The target is a DUF1931 domain-containing protein from Leifsonia.

Target sequence: MHLIGIAAFERFFSAAGLEIDKNDLRRFDDFISDKVADLVETAVGNAQASGRDVVEPQDLPITAGLRESIHAFGRVGETVSLDAILEQLGRRSTPALPLSDEATAELPQIAGGIGVALARSFRVLDESLKTPQPTHWDKATRIFGMLL

Starting binder sequence: NHHDEEDEEELRELEELEKLLERRIKRLANSKSKEGKYIRKYAKIILYLARERIREYRRRRNQ

The two are predicted to dock like this:
Amino acid sequence: MHLIGIAAFERFFSAAGLEIDKNDLRRFDDFISDKVADLVETAVGNAQASGRDVVEPQDLPITAGLRESIHAFGRVGETVSLDAILEQLGRRSTPALPLSDEATAELPQIAGGIGVALARSFRVLDESLKTPQPTHWDKATRIFGMLL
Amino acid sequence: NHHDEEDEEELRELEELEKLLERRIKRLANSKSKEGKYIRKYAKIILYLARERIREYRRRRNQ
């Protein structure tokens, strides 16, 4: 199950000036799912530090840059599948604490915001880039590992 | 140890990213195109985040 439909995926990257294809969708799904899993793991730690046994929306570590990207995603008019996000989280690891319904409901917009940030990063790293190559995906993954 | 080596490598990479972003922003400072303005705006956001992370790593190293 993909996070986003292929047509929406192509429109999403085209808005950033990028030509991207169906084969890149698997890289997209993996990247976004890894970052969402990292964000949830941090949120679990935040809840634990507060003595709570459920992750609430305030535990989600949304930086100012991610918040801007989430707002930009909201303007795109596309959706990310919550079921796909949860499936991918289950594959990677079971969170030590459950997420509240409210925190869970935020995940599609967060995932979309990370996608916006990813698409924009390709152009910032290489202004002439039209078709991201595996090396560009590797660099983006490394950079977001340091920033998020 | 392993953690310290990863922190130093990540700090070096962030500093390289900072320099790249500063060059991009400077080169695009007078761009009038929609694309150039957009890339400049986003590069400034990434630069801000990179600098916050650099400060965090440097703080940890000085402890």

All structures and outcomes here are computed predictions, not experimental measurements.

Q: What do the binder mutations L17R and A43L do?

A: Predicted binding is reduced. Neither the starting design nor this variant has a reliable placement on the target, so contacts cannot explain the difference. The starting design remains the reference, the best design so far, on which each variant is built.

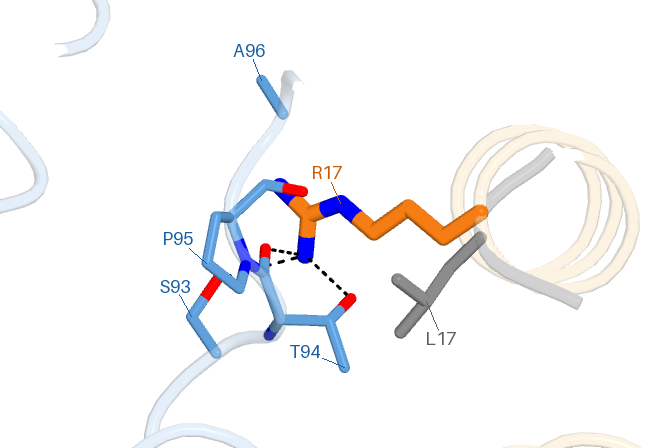
L17R near target S93, T94, P95 and A96, with the old binder laid onto the new pose, the old side chain gray, the new one orange and target residues blue. These views use one predicted model apiece and draw its polar contacts as dashes; the text follows the consensus of the predictions, so the two can differ.

Q: How do L17K, L20K and R53K fare together?

A: The modelled interaction gets weaker. Two leucines in the binder's first helix become charged, while position 53 in its second helix stays positive. The placement is still uncertain, and no single mutation can be blamed.

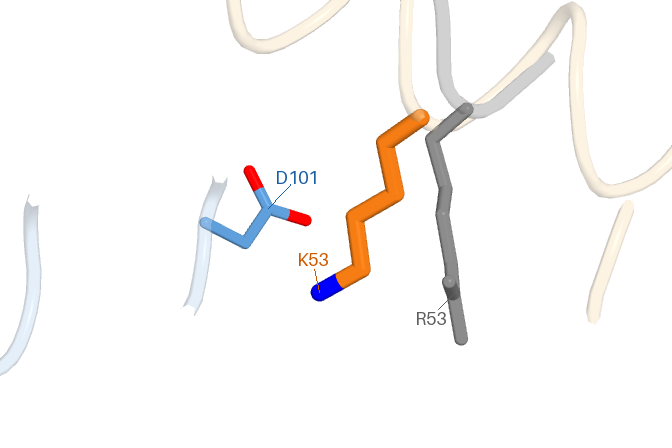
R53K near target D101, with the old binder laid onto the new pose.

Q: What happens with E10Q and I45M?

A: Predicted binding is essentially unchanged. Removing a charge from the first helix and placing a more flexible hydrophobic residue in the second leaves the binding mode unresolved. Neither mutation is kept.

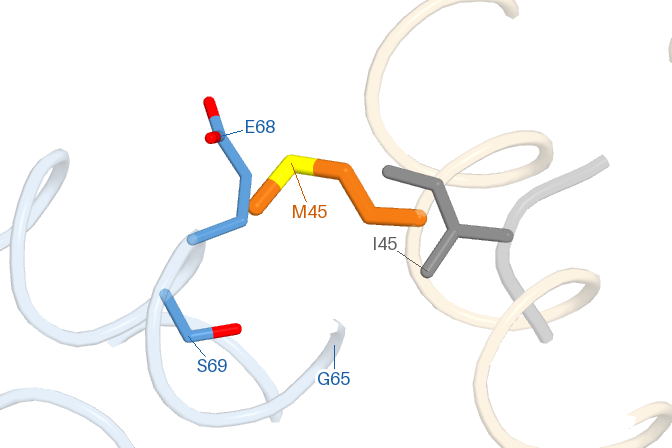
I45M with target G65, E68 and S69.

Q: What does R53F do?

A: Predicted affinity is lower. An aromatic ring replaces a charged hydrogen-bond donor, but there is no dependable pose to show why that matters. The starting design is still the reference.

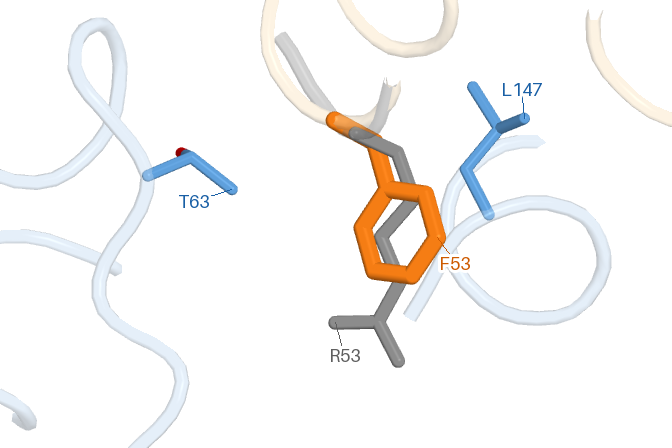
R53F near target T63 and L147, with the old binder laid onto the new pose.

Q: What follows from E8A, L17F and I46V?

A: Predicted binding is improved, and the binder now takes up a well-defined position. Its F17 nestles against the target's L125, I143, F144 and L147. Its V46, on the second helix, also meets target F144, while A8 makes no consistent contact.

An aromatic ring suits this hydrophobic patch, which might also explain the losses in the variants with arginine or lysine at 17. The three mutations arrive together, however, so none can take the credit alone. This variant becomes the reference.

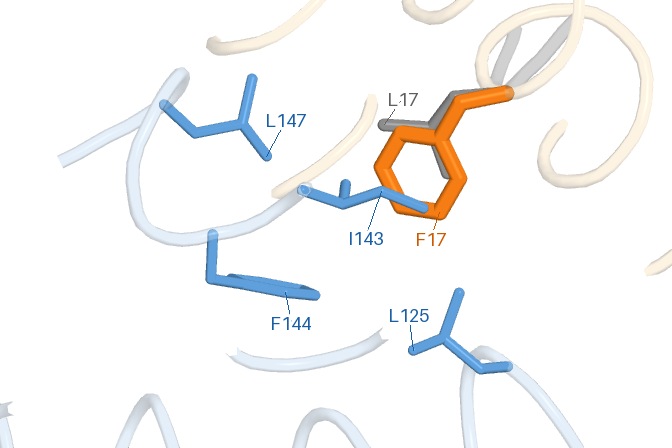
L17F with target L125, I143, F144 and L147.

Q: What is the effect of L21S?

A: It is predicted to weaken binding. Binder L21, in the first helix, only grazes target V124, yet with serine the pose becomes uncertain. Leucine may support the binder's own helical packing, a job for which a small polar residue is poorly suited.

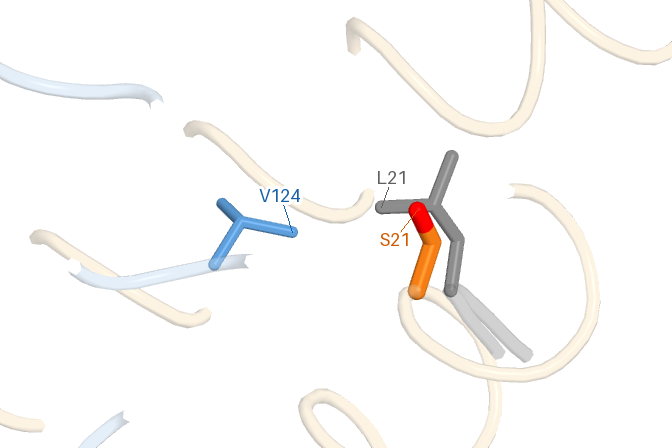
L21S with target V124.

Q: How does R27P fare?

A: Predicted affinity is much lower. Binder R27 forms a salt bridge with E127 in a target loop, and with proline no clear pose remains. Proline removes the charge and also lacks the backbone NH that a helix needs, so either effect could contribute.

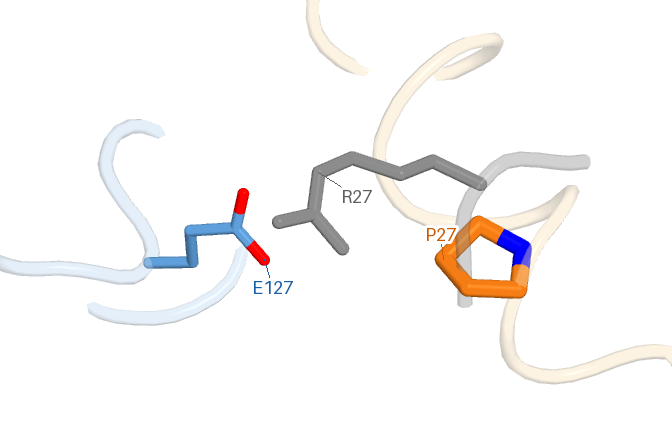
R27P with target E127.

Q: What do L21D, L28F and V46I do together?

A: The modelled interaction gets much weaker, and the placement becomes unreliable. In the reference, binder L21 and L28 lightly brush target V124 and E127, respectively, and V46 rests against target F144. Aspartate puts a charge where serine already fared poorly, while the other two mutations add bulk. Their separate effects are unknown.

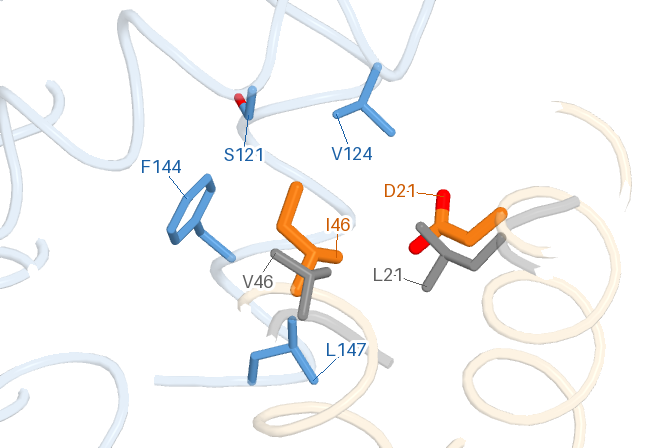
V46I and L21D with target S121, V124, F144 and L147.

Q: What happens with Y38Q and R40Y?

A: Predicted binding is greatly improved. Binder Y38 lies against target R120 and hydrogen-bonds to it, whereas Q38 has no lasting contact with the target. Position 40 has none with either side chain.

The contacts do not explain this gain. Both positions are in the second helix, so an effect on how that helix sits is possible. Both mutations are carried into the new reference.

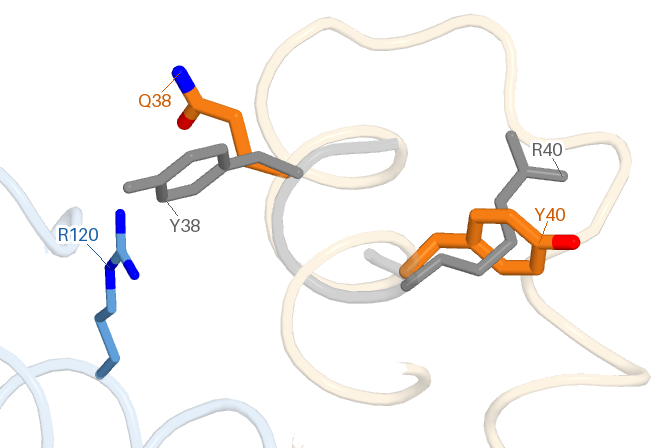
Y38Q and R40Y with target R120.

Q: What does A43S do?

A: Predicted affinity is much lower. Alanine and serine both make only a glancing contact with target V124, but the surroundings shift. Binder F17 loses target L147, binder R24 loses its hydrogen bond to the backbone of target L125, and binder I39 trades target R123 for E127. A hydroxyl may be poorly accommodated in this nonpolar spot, and serine also favors helices less than alanine does.

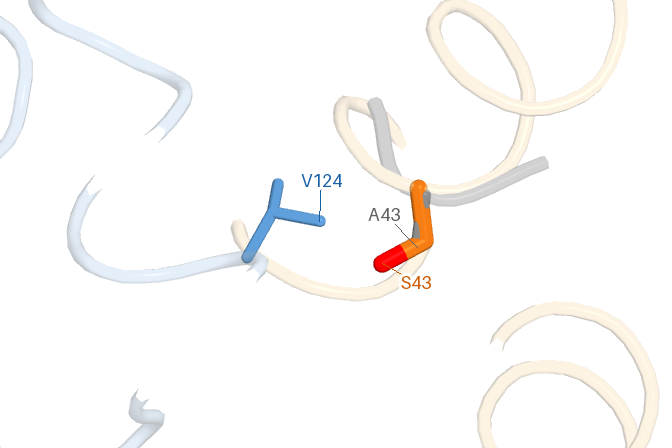
A43S with target V124.

Q: What about A43F?

A: Predicted binding is sharply reduced. The light contact with target V124 gives way to an uncertain pose, plausibly because the ring has too little room. Together with the serine result and the earlier variant containing A43L, this suggests that position 43 needs to be both small and nonpolar.

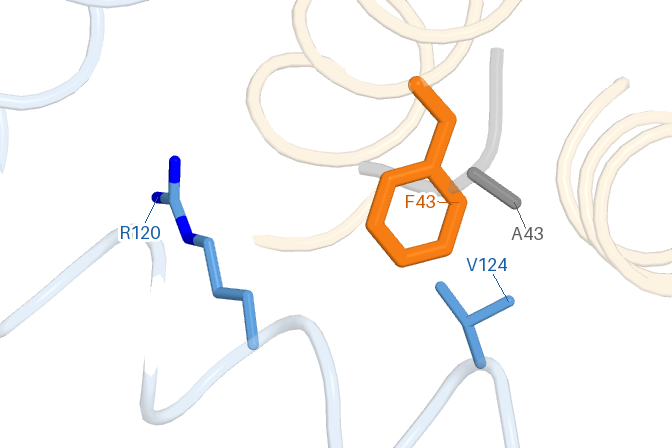
A43F with target R120 and V124.

Q: What is the effect of L49M?

A: The modelled interaction gets stronger. Binder L49, in the second helix, sits against target G65. Methionine keeps that contact and also reaches L147 and L148 at the end of the target chain. Elsewhere, binder A43 settles against target V124, although binder F17 loses target F144.

The longer, unbranched side chain probably fits this hydrophobic surface better. L49M joins the reference.

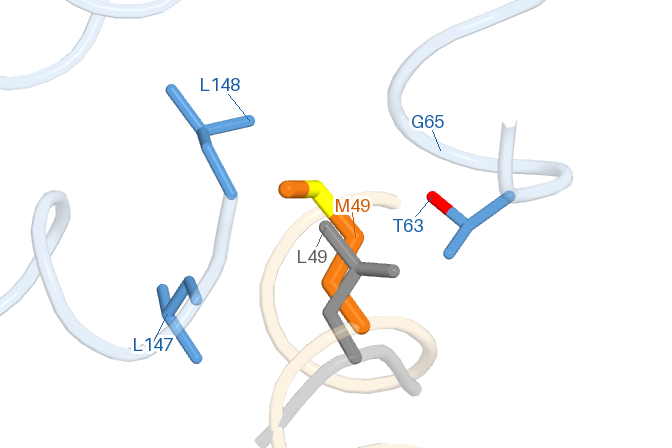
L49M with target T63, G65, L147 and L148.

Q: How do R24K, E35D and R53Q fare together?

A: Predicted affinity is lower. Binder K24 keeps the salt bridge to target E127 but loses arginine's hydrogen bonds to the backbone of target V124 and L125. Binder D35 preserves the salt bridge to target R123. Binder Q53 lies against target L147 without arginine's hydrogen bonds to the backbone of M146 and L147.

Binder L28 gains contact with target E127, but binder Y42 loses its hydrogen bond to the backbone of target A117 and its packing with V124 and F144. Keeping the salt bridges is apparently not enough. Arginine's broad guanidinium group, able to reach several acceptors at once, may be what is missing.

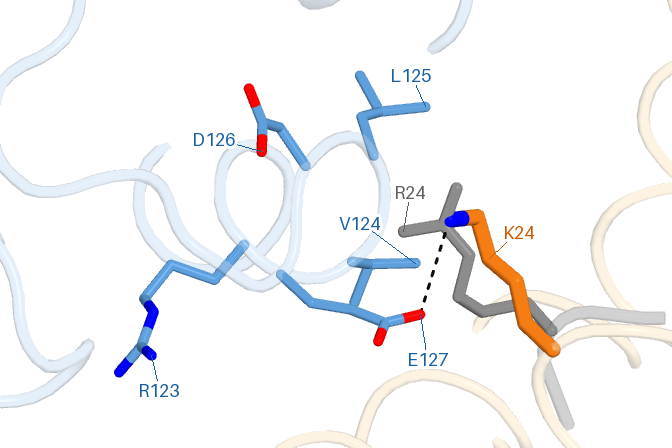
R24K with target R123, V124, L125, D126 and E127.

Q: What does I45N do?

A: It is predicted to weaken binding. Binder I45 leans on target E68, whereas asparagine only skims G65 and E68. Binder F17 regains target F144, but binder Y42 loses it, and binder A43 loses its packing with target V124. Even beside a glutamate, a hydrophobic residue seems useful, perhaps because it covers the nonpolar stem of that side chain.

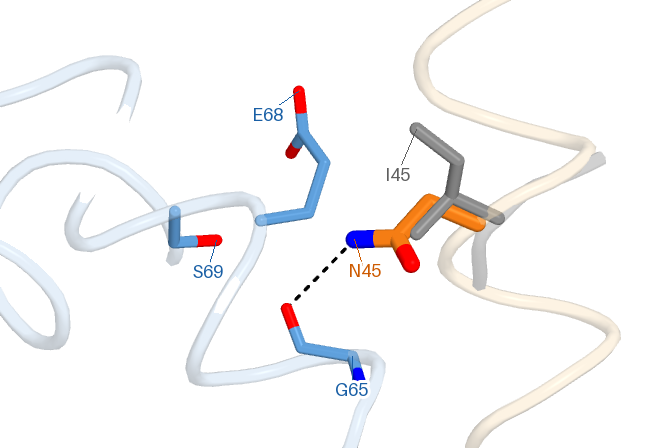
I45N with target G65, E68 and S69.

Q: What happens when I45N is combined with R53Q?

A: Predicted binding is reduced relative to the reference. Here binder N45 does rest against target E68, so loss of that contact cannot be the whole explanation for asparagine. Binder Q53 lies against target M146 and L147, keeping a backbone hydrogen bond only to M146.

Binder F17 and Y42 gain packing with target F144 and A117, respectively. Meanwhile, binder R24 loses its hydrogen bond to target L125, and binder A43 loosens from target V124. Since I45N lowers predicted affinity by itself, the contribution of R53Q is unclear.

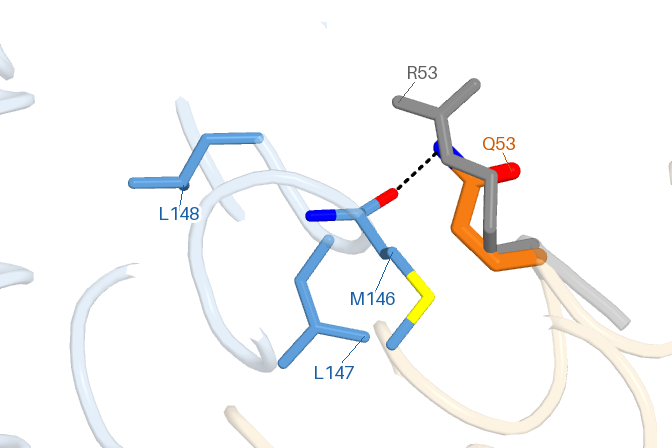
R53Q with target M146, L147 and L148.

Q: How does V46N with R53Q fare?

A: The modelled interaction gets weaker. Binder N46 still meets target F144, but offers a polar amide to a hydrophobic ring. Binder Q53 touches target L147 without arginine's backbone hydrogen bonds, and binder Y42 again loses its hydrogen bond to target A117 and its packing with V124 and F144.

Binder F17 and R24 gain packing with target F144 and E127, respectively, while binder K41 comes close to the like-charged target R75. Either mutation could account for the loss, and neither is kept.

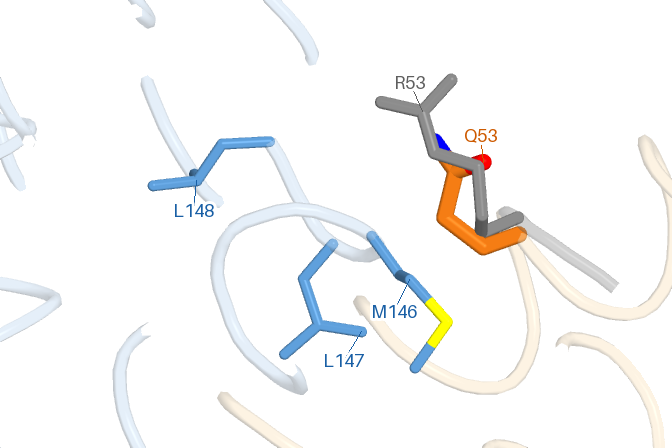
R53Q with target M146, L147 and L148.

The best design overall carries E8A, L17F, Y38Q, R40Y, I46V and L49M. It has a well-defined modelled interface and much higher predicted affinity than the starting design.

Final binder sequence: NHHDEEDAEELRELEEFEKLLERRIKRLANSKSKEGKQIYKYAKIVLYMARERIREYRRRRNQ

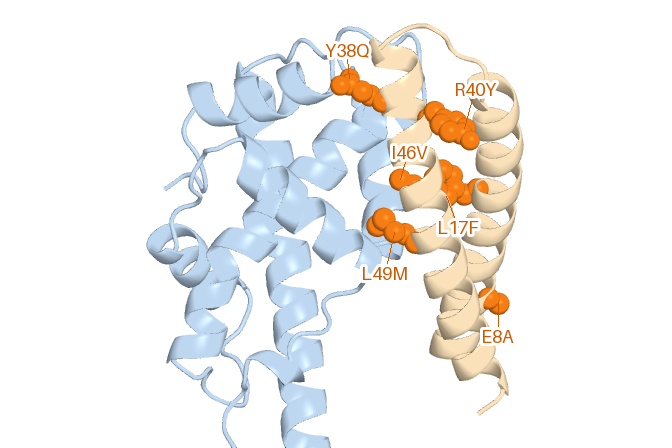
The whole final complex, with the target pale blue, the binder pale orange and the side chains that differ from the start as orange spheres.

The predictions favor a binder that covers the target's hydrophobic surface around V124, L125 and I143 to L148. On the binder, that means aromatic F17 and Y42, nonpolar L14 and V46, a long, flexible M49 and a small A43. They also favor hydrophobic residues at 21 and 45, and Q38 with Y40, although contacts do not explain that pair.

Around this core, the favored design uses arginines at 24 and 53 to hydrogen-bond to the target backbone. Binder R24 and R27 pair with target E127, while binder E13 and E35 pair with target R142 and R123. The predictions argue against bulk or a hydroxyl at 43, proline at 27 and polar residues at 21 or 45. With less certainty, since these were tried in combinations or without a reliable pose, they also discourage a positive charge at 17, asparagine at 46 and replacing the arginines at 24 and 53.